# Interface changes in a minibinder against the starvation-inducible DNA-binding protein

The starting design was a 73-residue minibinder that laid two helices across a helical face of its target, the starvation-inducible DNA-binding protein. All structures and binding effects described here were predicted by computation, and none was measured.

Target sequence: MAKSNEEVVKVLNQQVANWTVAFTKLHNFHWYVKGPNFFSLHTKFEELYDEASQYIDDLAERILAAGGNPVATLKESLELSIIKEAGKGYKAEEMVEELTHDFDNVSKQLEEAIEVASNAEDDVTEDMFIGMQTSIDKHNWMLKSYLGK

Starting design: GKNMTPEEREERIAEVKAQIAKDKEYLAIVEEMMEAKGYSEENKEMYNLLSKRRNRYKRRIAKYEAELAELQQ

The predicted pose of the binder on its target:
Amino acid sequence: MAKSNEEVVKVLNQQVANWTVAFTKLHNFHWYVKGPNFFSLHTKFEELYDEASQYIDDLAERILAAGGNPVATLKESLELSIIKEAGKGYKAEEMVEELTHDFDNVSKQLEEAIEVASNAEDDVTEDMFIGMQTSIDKHNWMLKSYLGK
Amino acid sequence: GKNMTPEEREERIAEVKAQIAKDKEYLAIVEEMMEAKGYSEENKEMYNLLSKRRNRYKRRIAKYEAELAELQQ
């Protein structure tokens, strides 16, 4: 019981870290995107960092409710995140391509996190991860479509 | 379970209904993506992943519909 709760907090904190890094990365893309698709991409990146902000808050509050300690420093987030910070000088299509890889990786990690929550019989956390994965998969489908993939 | 107040039951009914609606919405999205891509050797890994997620949504909807039926007795 206490051990399975610790595993749930661990996978929750992995997502806090991911979305903390993604939040900044998406702002970088929002600010620096240029080109003929500026208006759509500018708006899309904003939609995504608003969603990331909501995830960070929801995940952290779930951790607190479970009696854990949310990751709350940039240093810890960078150390734990599977999402890497933005590179420099990206063209618009490179920004979108990188996000598709980030979202593929996060979606795979969420599949494992869903199993952890399921095994712990933590229905609230499981439902949260499933909703996040579904939203991310939908976004990723649209981003890949943008790239012609 | 058996210790649920009438107020807790009504709240759970609302939660379950909302979750069913959300899962049905996302099930439709997954099915649309599968139809648009179609099965091919080039996309078989993605197609199989979407199929796994479609089946999970179907199981979740069935589970929550069963719970809703019990709550409304």

On binder helix 1, Tyr26 rested against target Thr134, Ile29 against Lys138, and Glu32 and Met33 against Trp141, while Lys37 hydrogen-bonded to the backbone of Lys149. On helix 2, Lys52 and Arg56 formed salt bridges with target Glu111, Arg53 with Asp137, and Arg60 with Asp127. Binder Tyr57 lay on target Ile130 and hydrogen-bonded to Thr134.

Each candidate was made from the baseline, meaning the best design up to that point. Residues numbered above 100 belong to the target, and the rest to the binder.

## The surface around target Ile130 and Thr134

When introduced into the starting design, Y26R was predicted to improve binding greatly. Tyrosine had only leaned on target Thr134. Arginine kept that contact, lay along Ile130 and reached Asp127 with a salt bridge and a backbone hydrogen bond, although binder Glu32 left Trp141. A long aliphatic stem with a charged tip probably suited this nonpolar patch with its acidic edge. Y26R was carried forward.

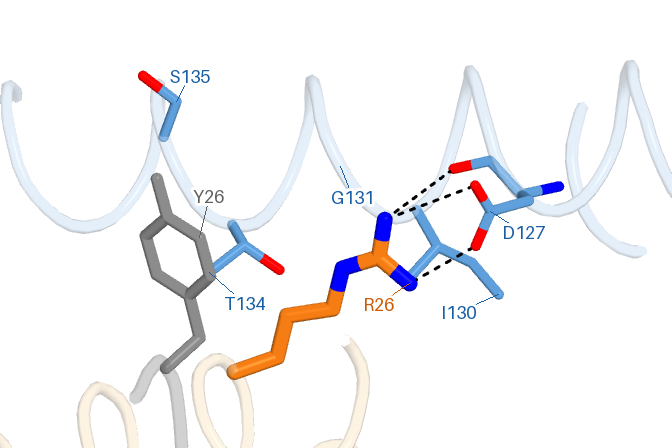
Y26R, with the old side chain in gray, the new one in orange, and target residues including Asp127, Ile130 and Thr134 in blue. In every panel, a dashed line is a polar contact in that particular model; a bond that most other predictions lack is treated as absent in the text.

Next to the baseline, the R56H candidate was predicted to bind far worse. Arg56 had covered target Ile114 and Ile130, paired with Glu111 and hydrogen-bonded to Gln133. Histidine, shorter and mostly uncharged, only grazed Ile114, Glu126 and Ile130.

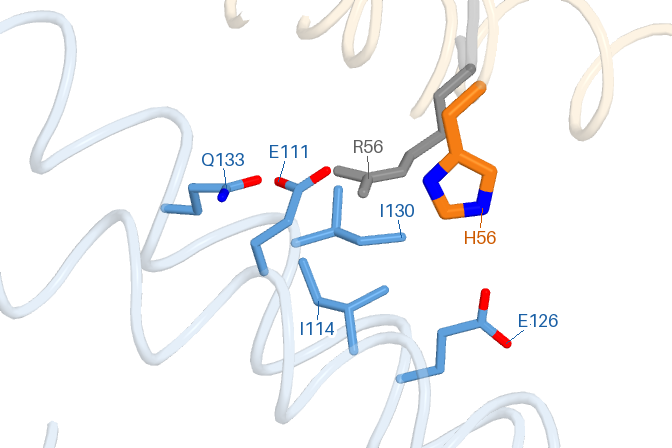
R56H with target Glu111, Ile114, Glu126, Ile130 and Gln133.

Taken as a pair, R26V/M33T was expected to bind much less tightly than the baseline. It removed both the arginine that reached target Asp127 and the methionine lying against Asp137, Lys138 and Trp141. The candidate could not be placed reliably on the target, and the effects of the two changes could not be separated.

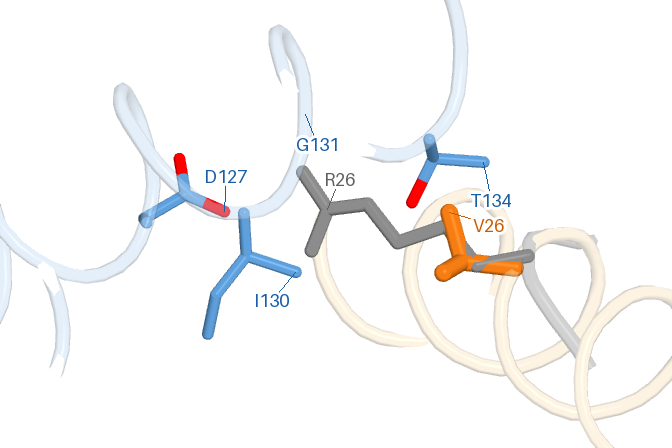
R26V with target Asp127, Ile130, Gly131 and Thr134.

Introducing I29H impaired predicted binding. Ile29 had sat against target Thr134 and Lys138, whereas histidine found no stable partner, perhaps because a polar ring fitted their nonpolar parts less well. The binder shifted, gaining helix 2 contacts such as a salt bridge from Lys63 to target Asp123, while Arg26 lost Thr134 and its backbone hydrogen bond to Asp127.

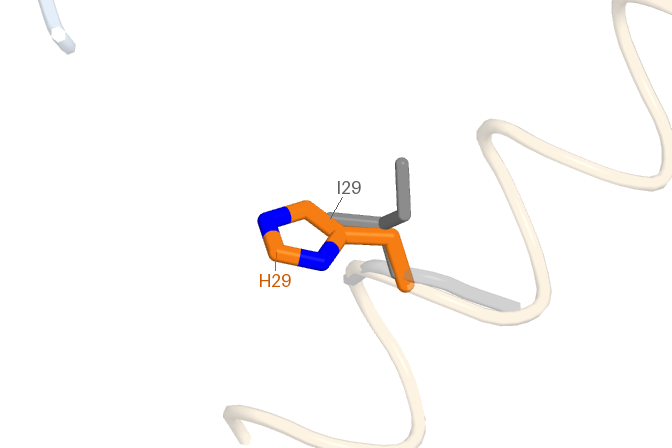
I29H, with the old binder laid onto the new pose and no target residue close enough to be drawn.

## From target Gln133 to Trp141, and the flanking residues

Compared with the baseline, the R53L candidate was predicted to bind better. Arg53 had made salt bridges with target Glu111 and Asp137 and hydrogen bonds with Ser107 and Gln133. Leucine instead nestled against Ile130, Gln133 and Thr134. Binder Leu50 met Asp137 and Lys52 paired with Glu111, although Arg26 kept only its salt bridge. Burying a charge means stripping away its water, so a hydrophobic side chain may have filled this central site at lower cost. R53L joined the baseline.

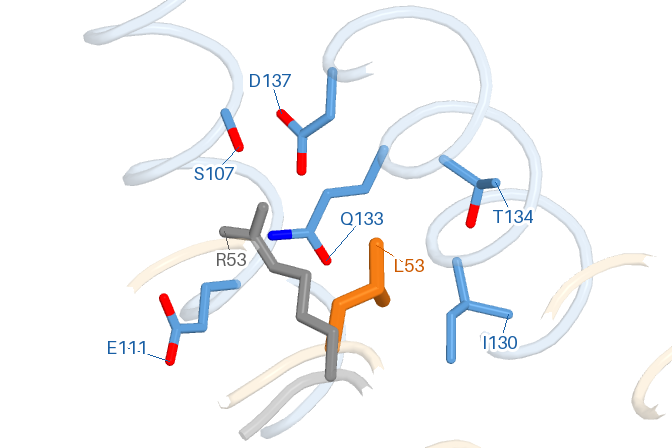
R53L with target Ser107, Glu111, Ile130, Gln133, Thr134 and Asp137.

Taken alone, M33L was expected to make binding less tight. Leucine touched target Lys138 and Trp141 just as methionine had, and binder Leu53 lost Ile130. These small differences did not clearly explain the result.

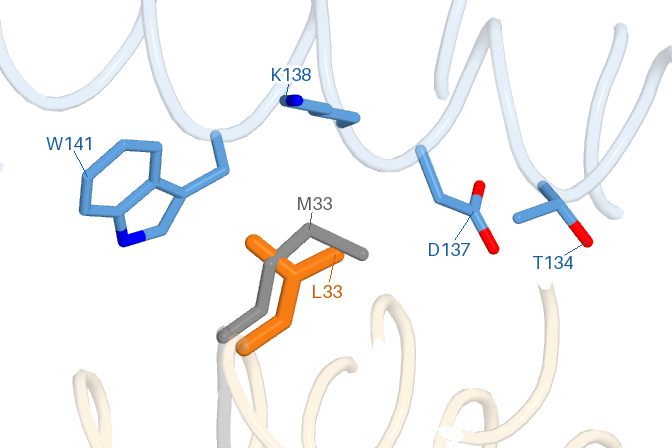
M33L with target Thr134, Asp137, Lys138 and Trp141.

When placed in the baseline, R56Y severely impaired predicted binding. Arg56 had been lying across target Ile114 and Ile130, now paired with Glu115. With tyrosine, no dependable bound arrangement emerged. A rigid, neutral ring presumably could not replace a flexible, charged chain.

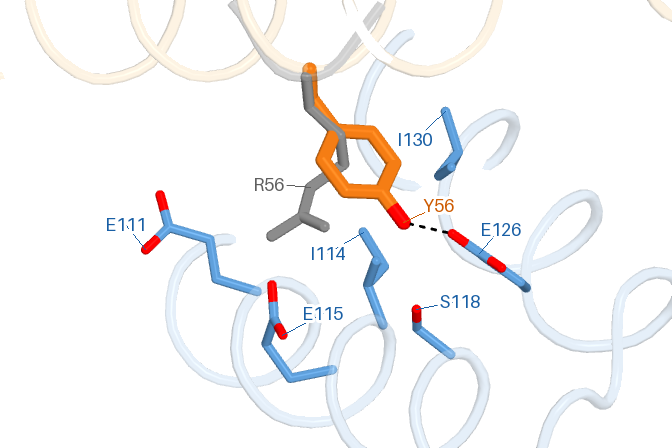
R56Y with target residues including Glu111, Ile114, Glu115 and Ile130.

Next to the baseline, the V30Y/L53N candidate bound far worse in the predictions. Val30 had scarcely reached target Thr134, whereas tyrosine pressed on Thr134 and Asp137 and hydrogen-bonded to the latter. Asn53, however, gave up leucine's packing and only brushed Glu111, Gln133 and Asp137. The loss at the center may have outweighed the new contacts, but neither change was tried alone.

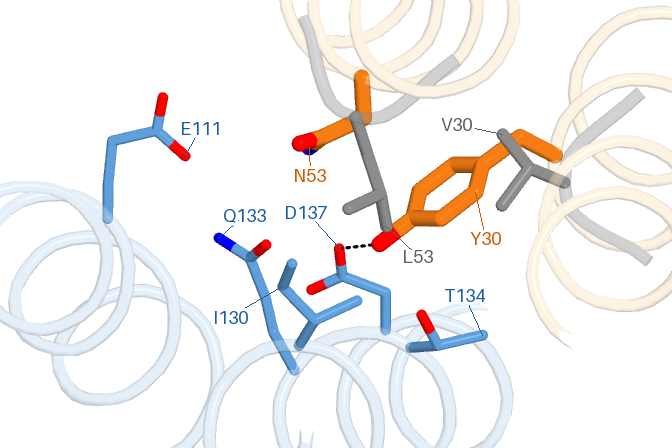
V30Y/L53N with target Glu111, Ile130, Gln133, Thr134 and Asp137.

Taken together, R26S/L53A was expected to leave binding much weaker. Serine lost the salt bridge to target Asp127 and hardly met Thr134, while alanine kept only a faint contact with Gln133. Binder Gln19 and Lys22 also let go of Asp127. Both replacements seemed too short to span the gap.

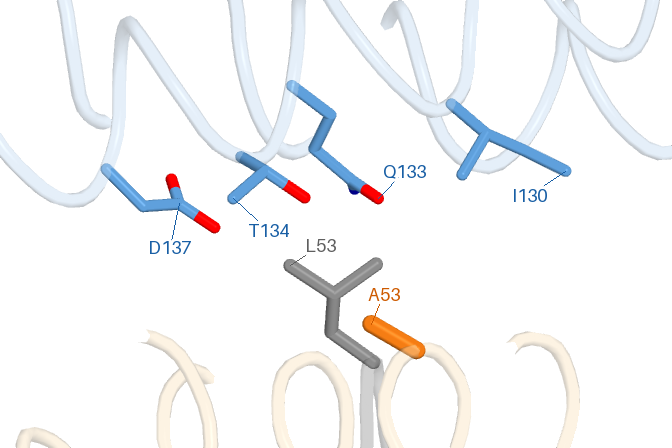
L53A with target Ile130, Gln133, Thr134 and Asp137.

## The acidic edges at target Asp127 and Glu111

Introduced on its own, R26L was predicted to impair binding greatly. The salt bridge with target Asp127 disappeared, and leucine only skimmed Thr134. As with the earlier tyrosine, a neutral side chain appeared to be a poor substitute for arginine's reach and charge.

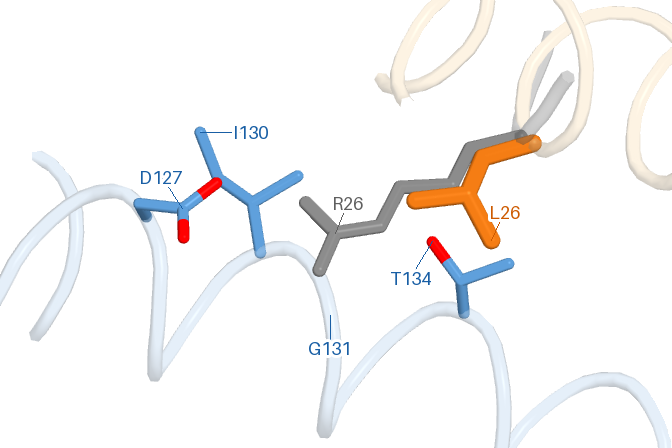
R26L with target Asp127, Ile130, Gly131 and Thr134.

Against the baseline, the K52Y candidate was computed to bind far worse. Lys52 had formed a salt bridge with target Glu111, and the tyrosine candidate had no trustworthy placement. Lost charge or added bulk could have been responsible.

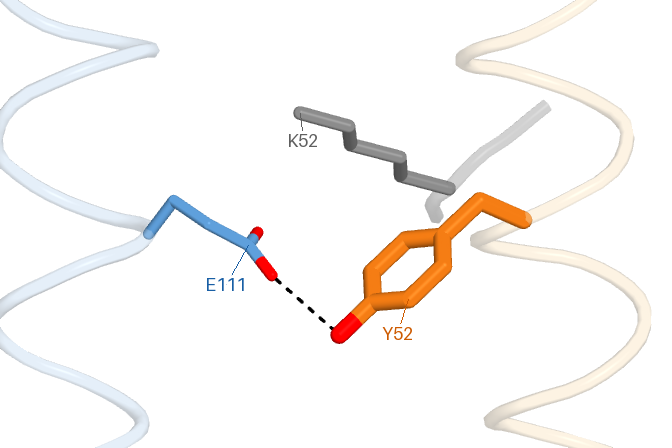
K52Y with target Glu111.

By itself, R60K was expected to loosen binding. Arg60 had bridged target Glu126 and Asp127 while resting on Ile130. Lysine kept Asp127 and Ile130 but missed Glu126, suggesting that arginine's broad guanidinium group served the neighboring acids better than an amine did.

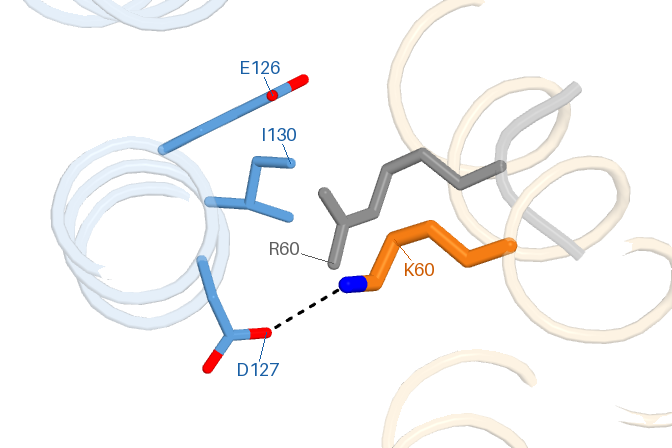
R60K with target Glu126, Asp127 and Ile130.

When introduced into this binder, L49D impaired predicted binding. Leu49 had made only glancing contact with target Ser107, Lys108 and Glu111, and aspartate held no lasting contact. Binder Lys52 also lost its salt bridge to Glu111. An added negative charge near that glutamate was plausibly unfavorable.

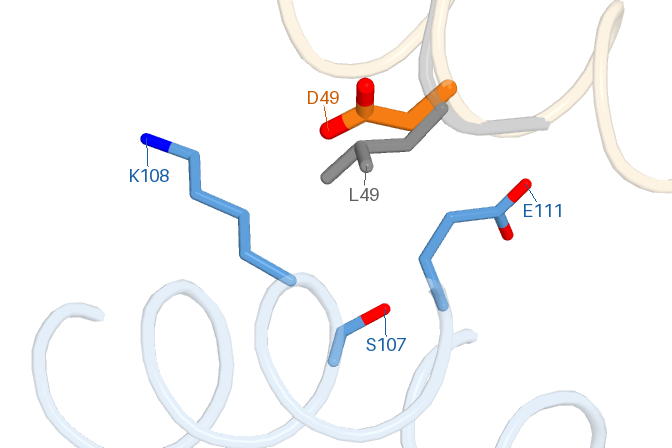
L49D with target Ser107, Lys108 and Glu111.

## The nonpolar patch at target Ile114 and Ile130

Next to the baseline, the R56I candidate was predicted to bind far worse. Isoleucine retained arginine's contact with target Ile130 but lost both Ile114 and the salt bridge to Glu115, probably for lack of length and charge.

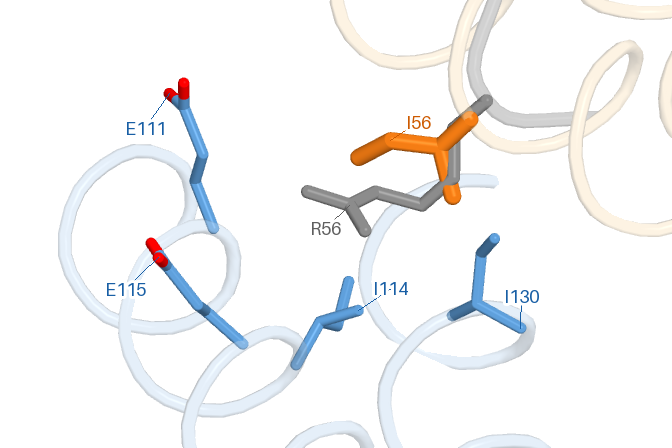
R56I with target Glu111, Ile114, Glu115 and Ile130.

Taken alone, R56L was expected to weaken binding. Leucine likewise held only target Ile130, and binder Leu53 slipped off that residue. The setback was smaller than with isoleucine, a difference the contacts did not explain.

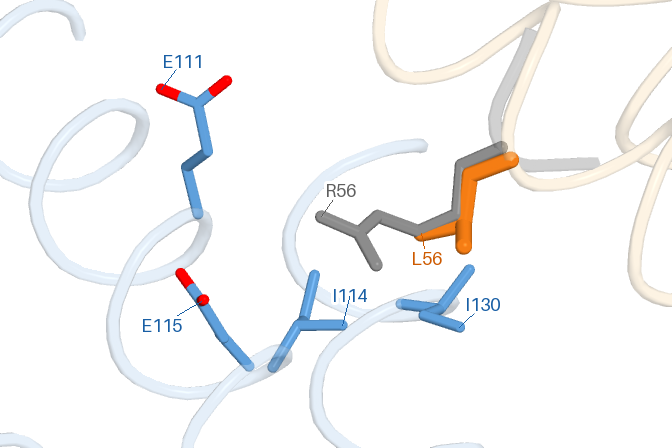
R56L with target Glu111, Ile114, Glu115 and Ile130.

Introducing Y57L improved predicted binding. Tyrosine had lain on target Ile130 and hydrogen-bonded to its backbone and to Thr134, whereas leucine hardly reached Ile130. Binder Lys52 lost its salt bridge and Leu53 lost Ile130, but Arg26 recovered its packing on Ile130 and Thr134 and its backbone hydrogen bond to Asp127. The smaller side chain may have given that arginine room to settle. Y57L was carried forward.

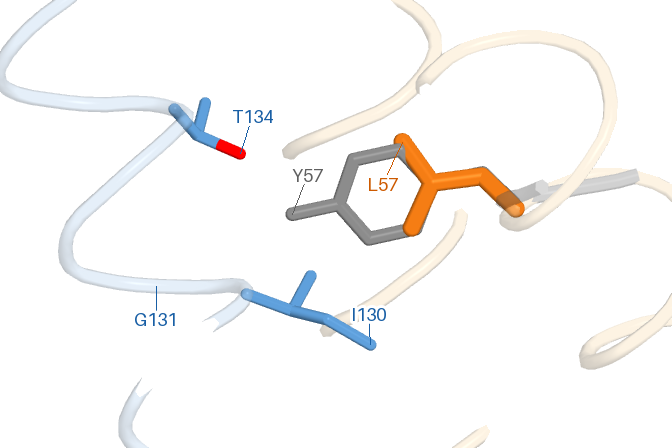
Y57L with target Ile130, Gly131 and Thr134.

## Around target Asp137 and Trp141

Compared with the baseline, the L50F candidate was predicted to bind worse. Both side chains rested on target Asp137 and no other contact changed, so the contacts offered no explanation.

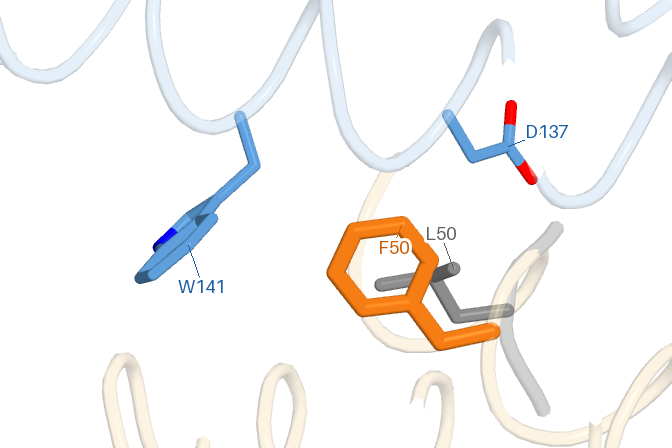
L50F with target Asp137 and Trp141.

Taken as a pair, M33V/K37I was expected to bind more tightly than the baseline. Val33 kept target Lys138 and Trp141 but dropped Asp137. Ile37 stayed on Trp141 without lysine's hydrogen bond to the Lys149 backbone, and binder Leu49 gained contact with Glu111. Compact, branched side chains may have suited the tryptophan's flat ring, though neither change could be credited separately. Both were kept.

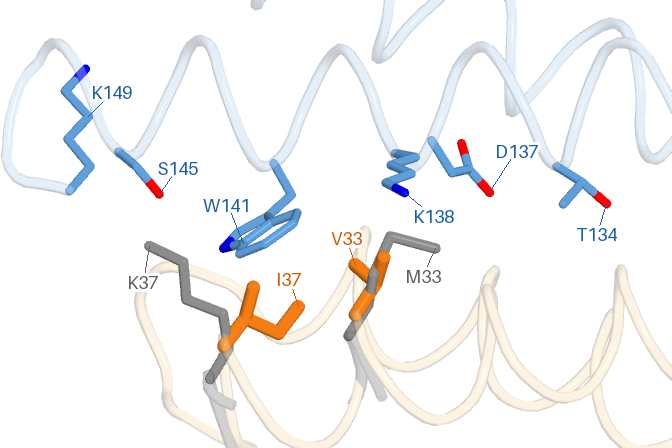
M33V/K37I with target residues including Asp137, Lys138, Trp141 and Lys149.

## The whole interface

The best design overall carried Y26R/M33V/K37I/R53L/Y57L. It was predicted to bind far better than the starting design, and its interface was modelled with confidence.

Final design: GKNMTPEEREERIAEVKAQIAKDKERLAIVEEVMEAIGYSEENKEMYNLLSKLRNRLKRRIAKYEAELAELQQ

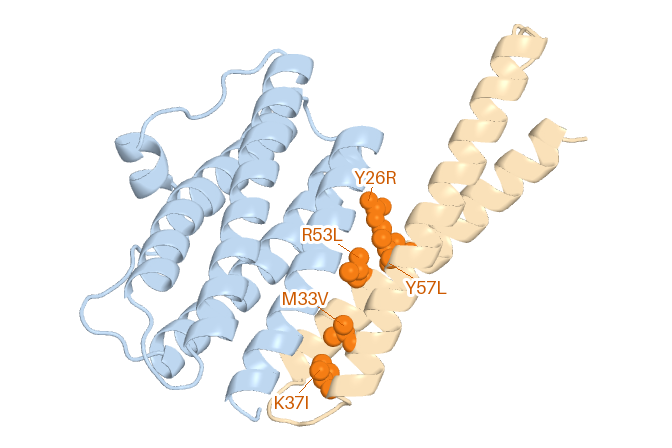
The final complex, with the target in pale blue, the binder in pale orange and the side chains that differ from the start as orange spheres.

The predictions favored a hydrophobic center flanked by long, positively charged side chains. Arginines at binder positions 26, 56 and 60 carried much of the interface, each crossing target Ile130 to reach an acidic edge: Asp127 for Arg26, Glu111 and Glu115 for Arg56, and Glu126 and Asp127 for Arg60. Lysine was preferred to tyrosine at 52, beside target Glu111.

In the center, the predictions favored leucine at binder position 53, against target Gln133 and Thr134, and also at 49, 50 and 57. Toward target Lys138 and Trp141 they favored branched aliphatic residues, namely Ile29 and the Val33/Ile37 pair, although leucine at 33 alone did worse than methionine.

They disfavored shortening or neutralizing the key arginines, placing an acid at 49, and putting rings at 29, 50, 52 or 56. Polar contacts were not always worth preserving, since leucine was predicted to outperform hydrogen-bonding residues at both 53 and 57.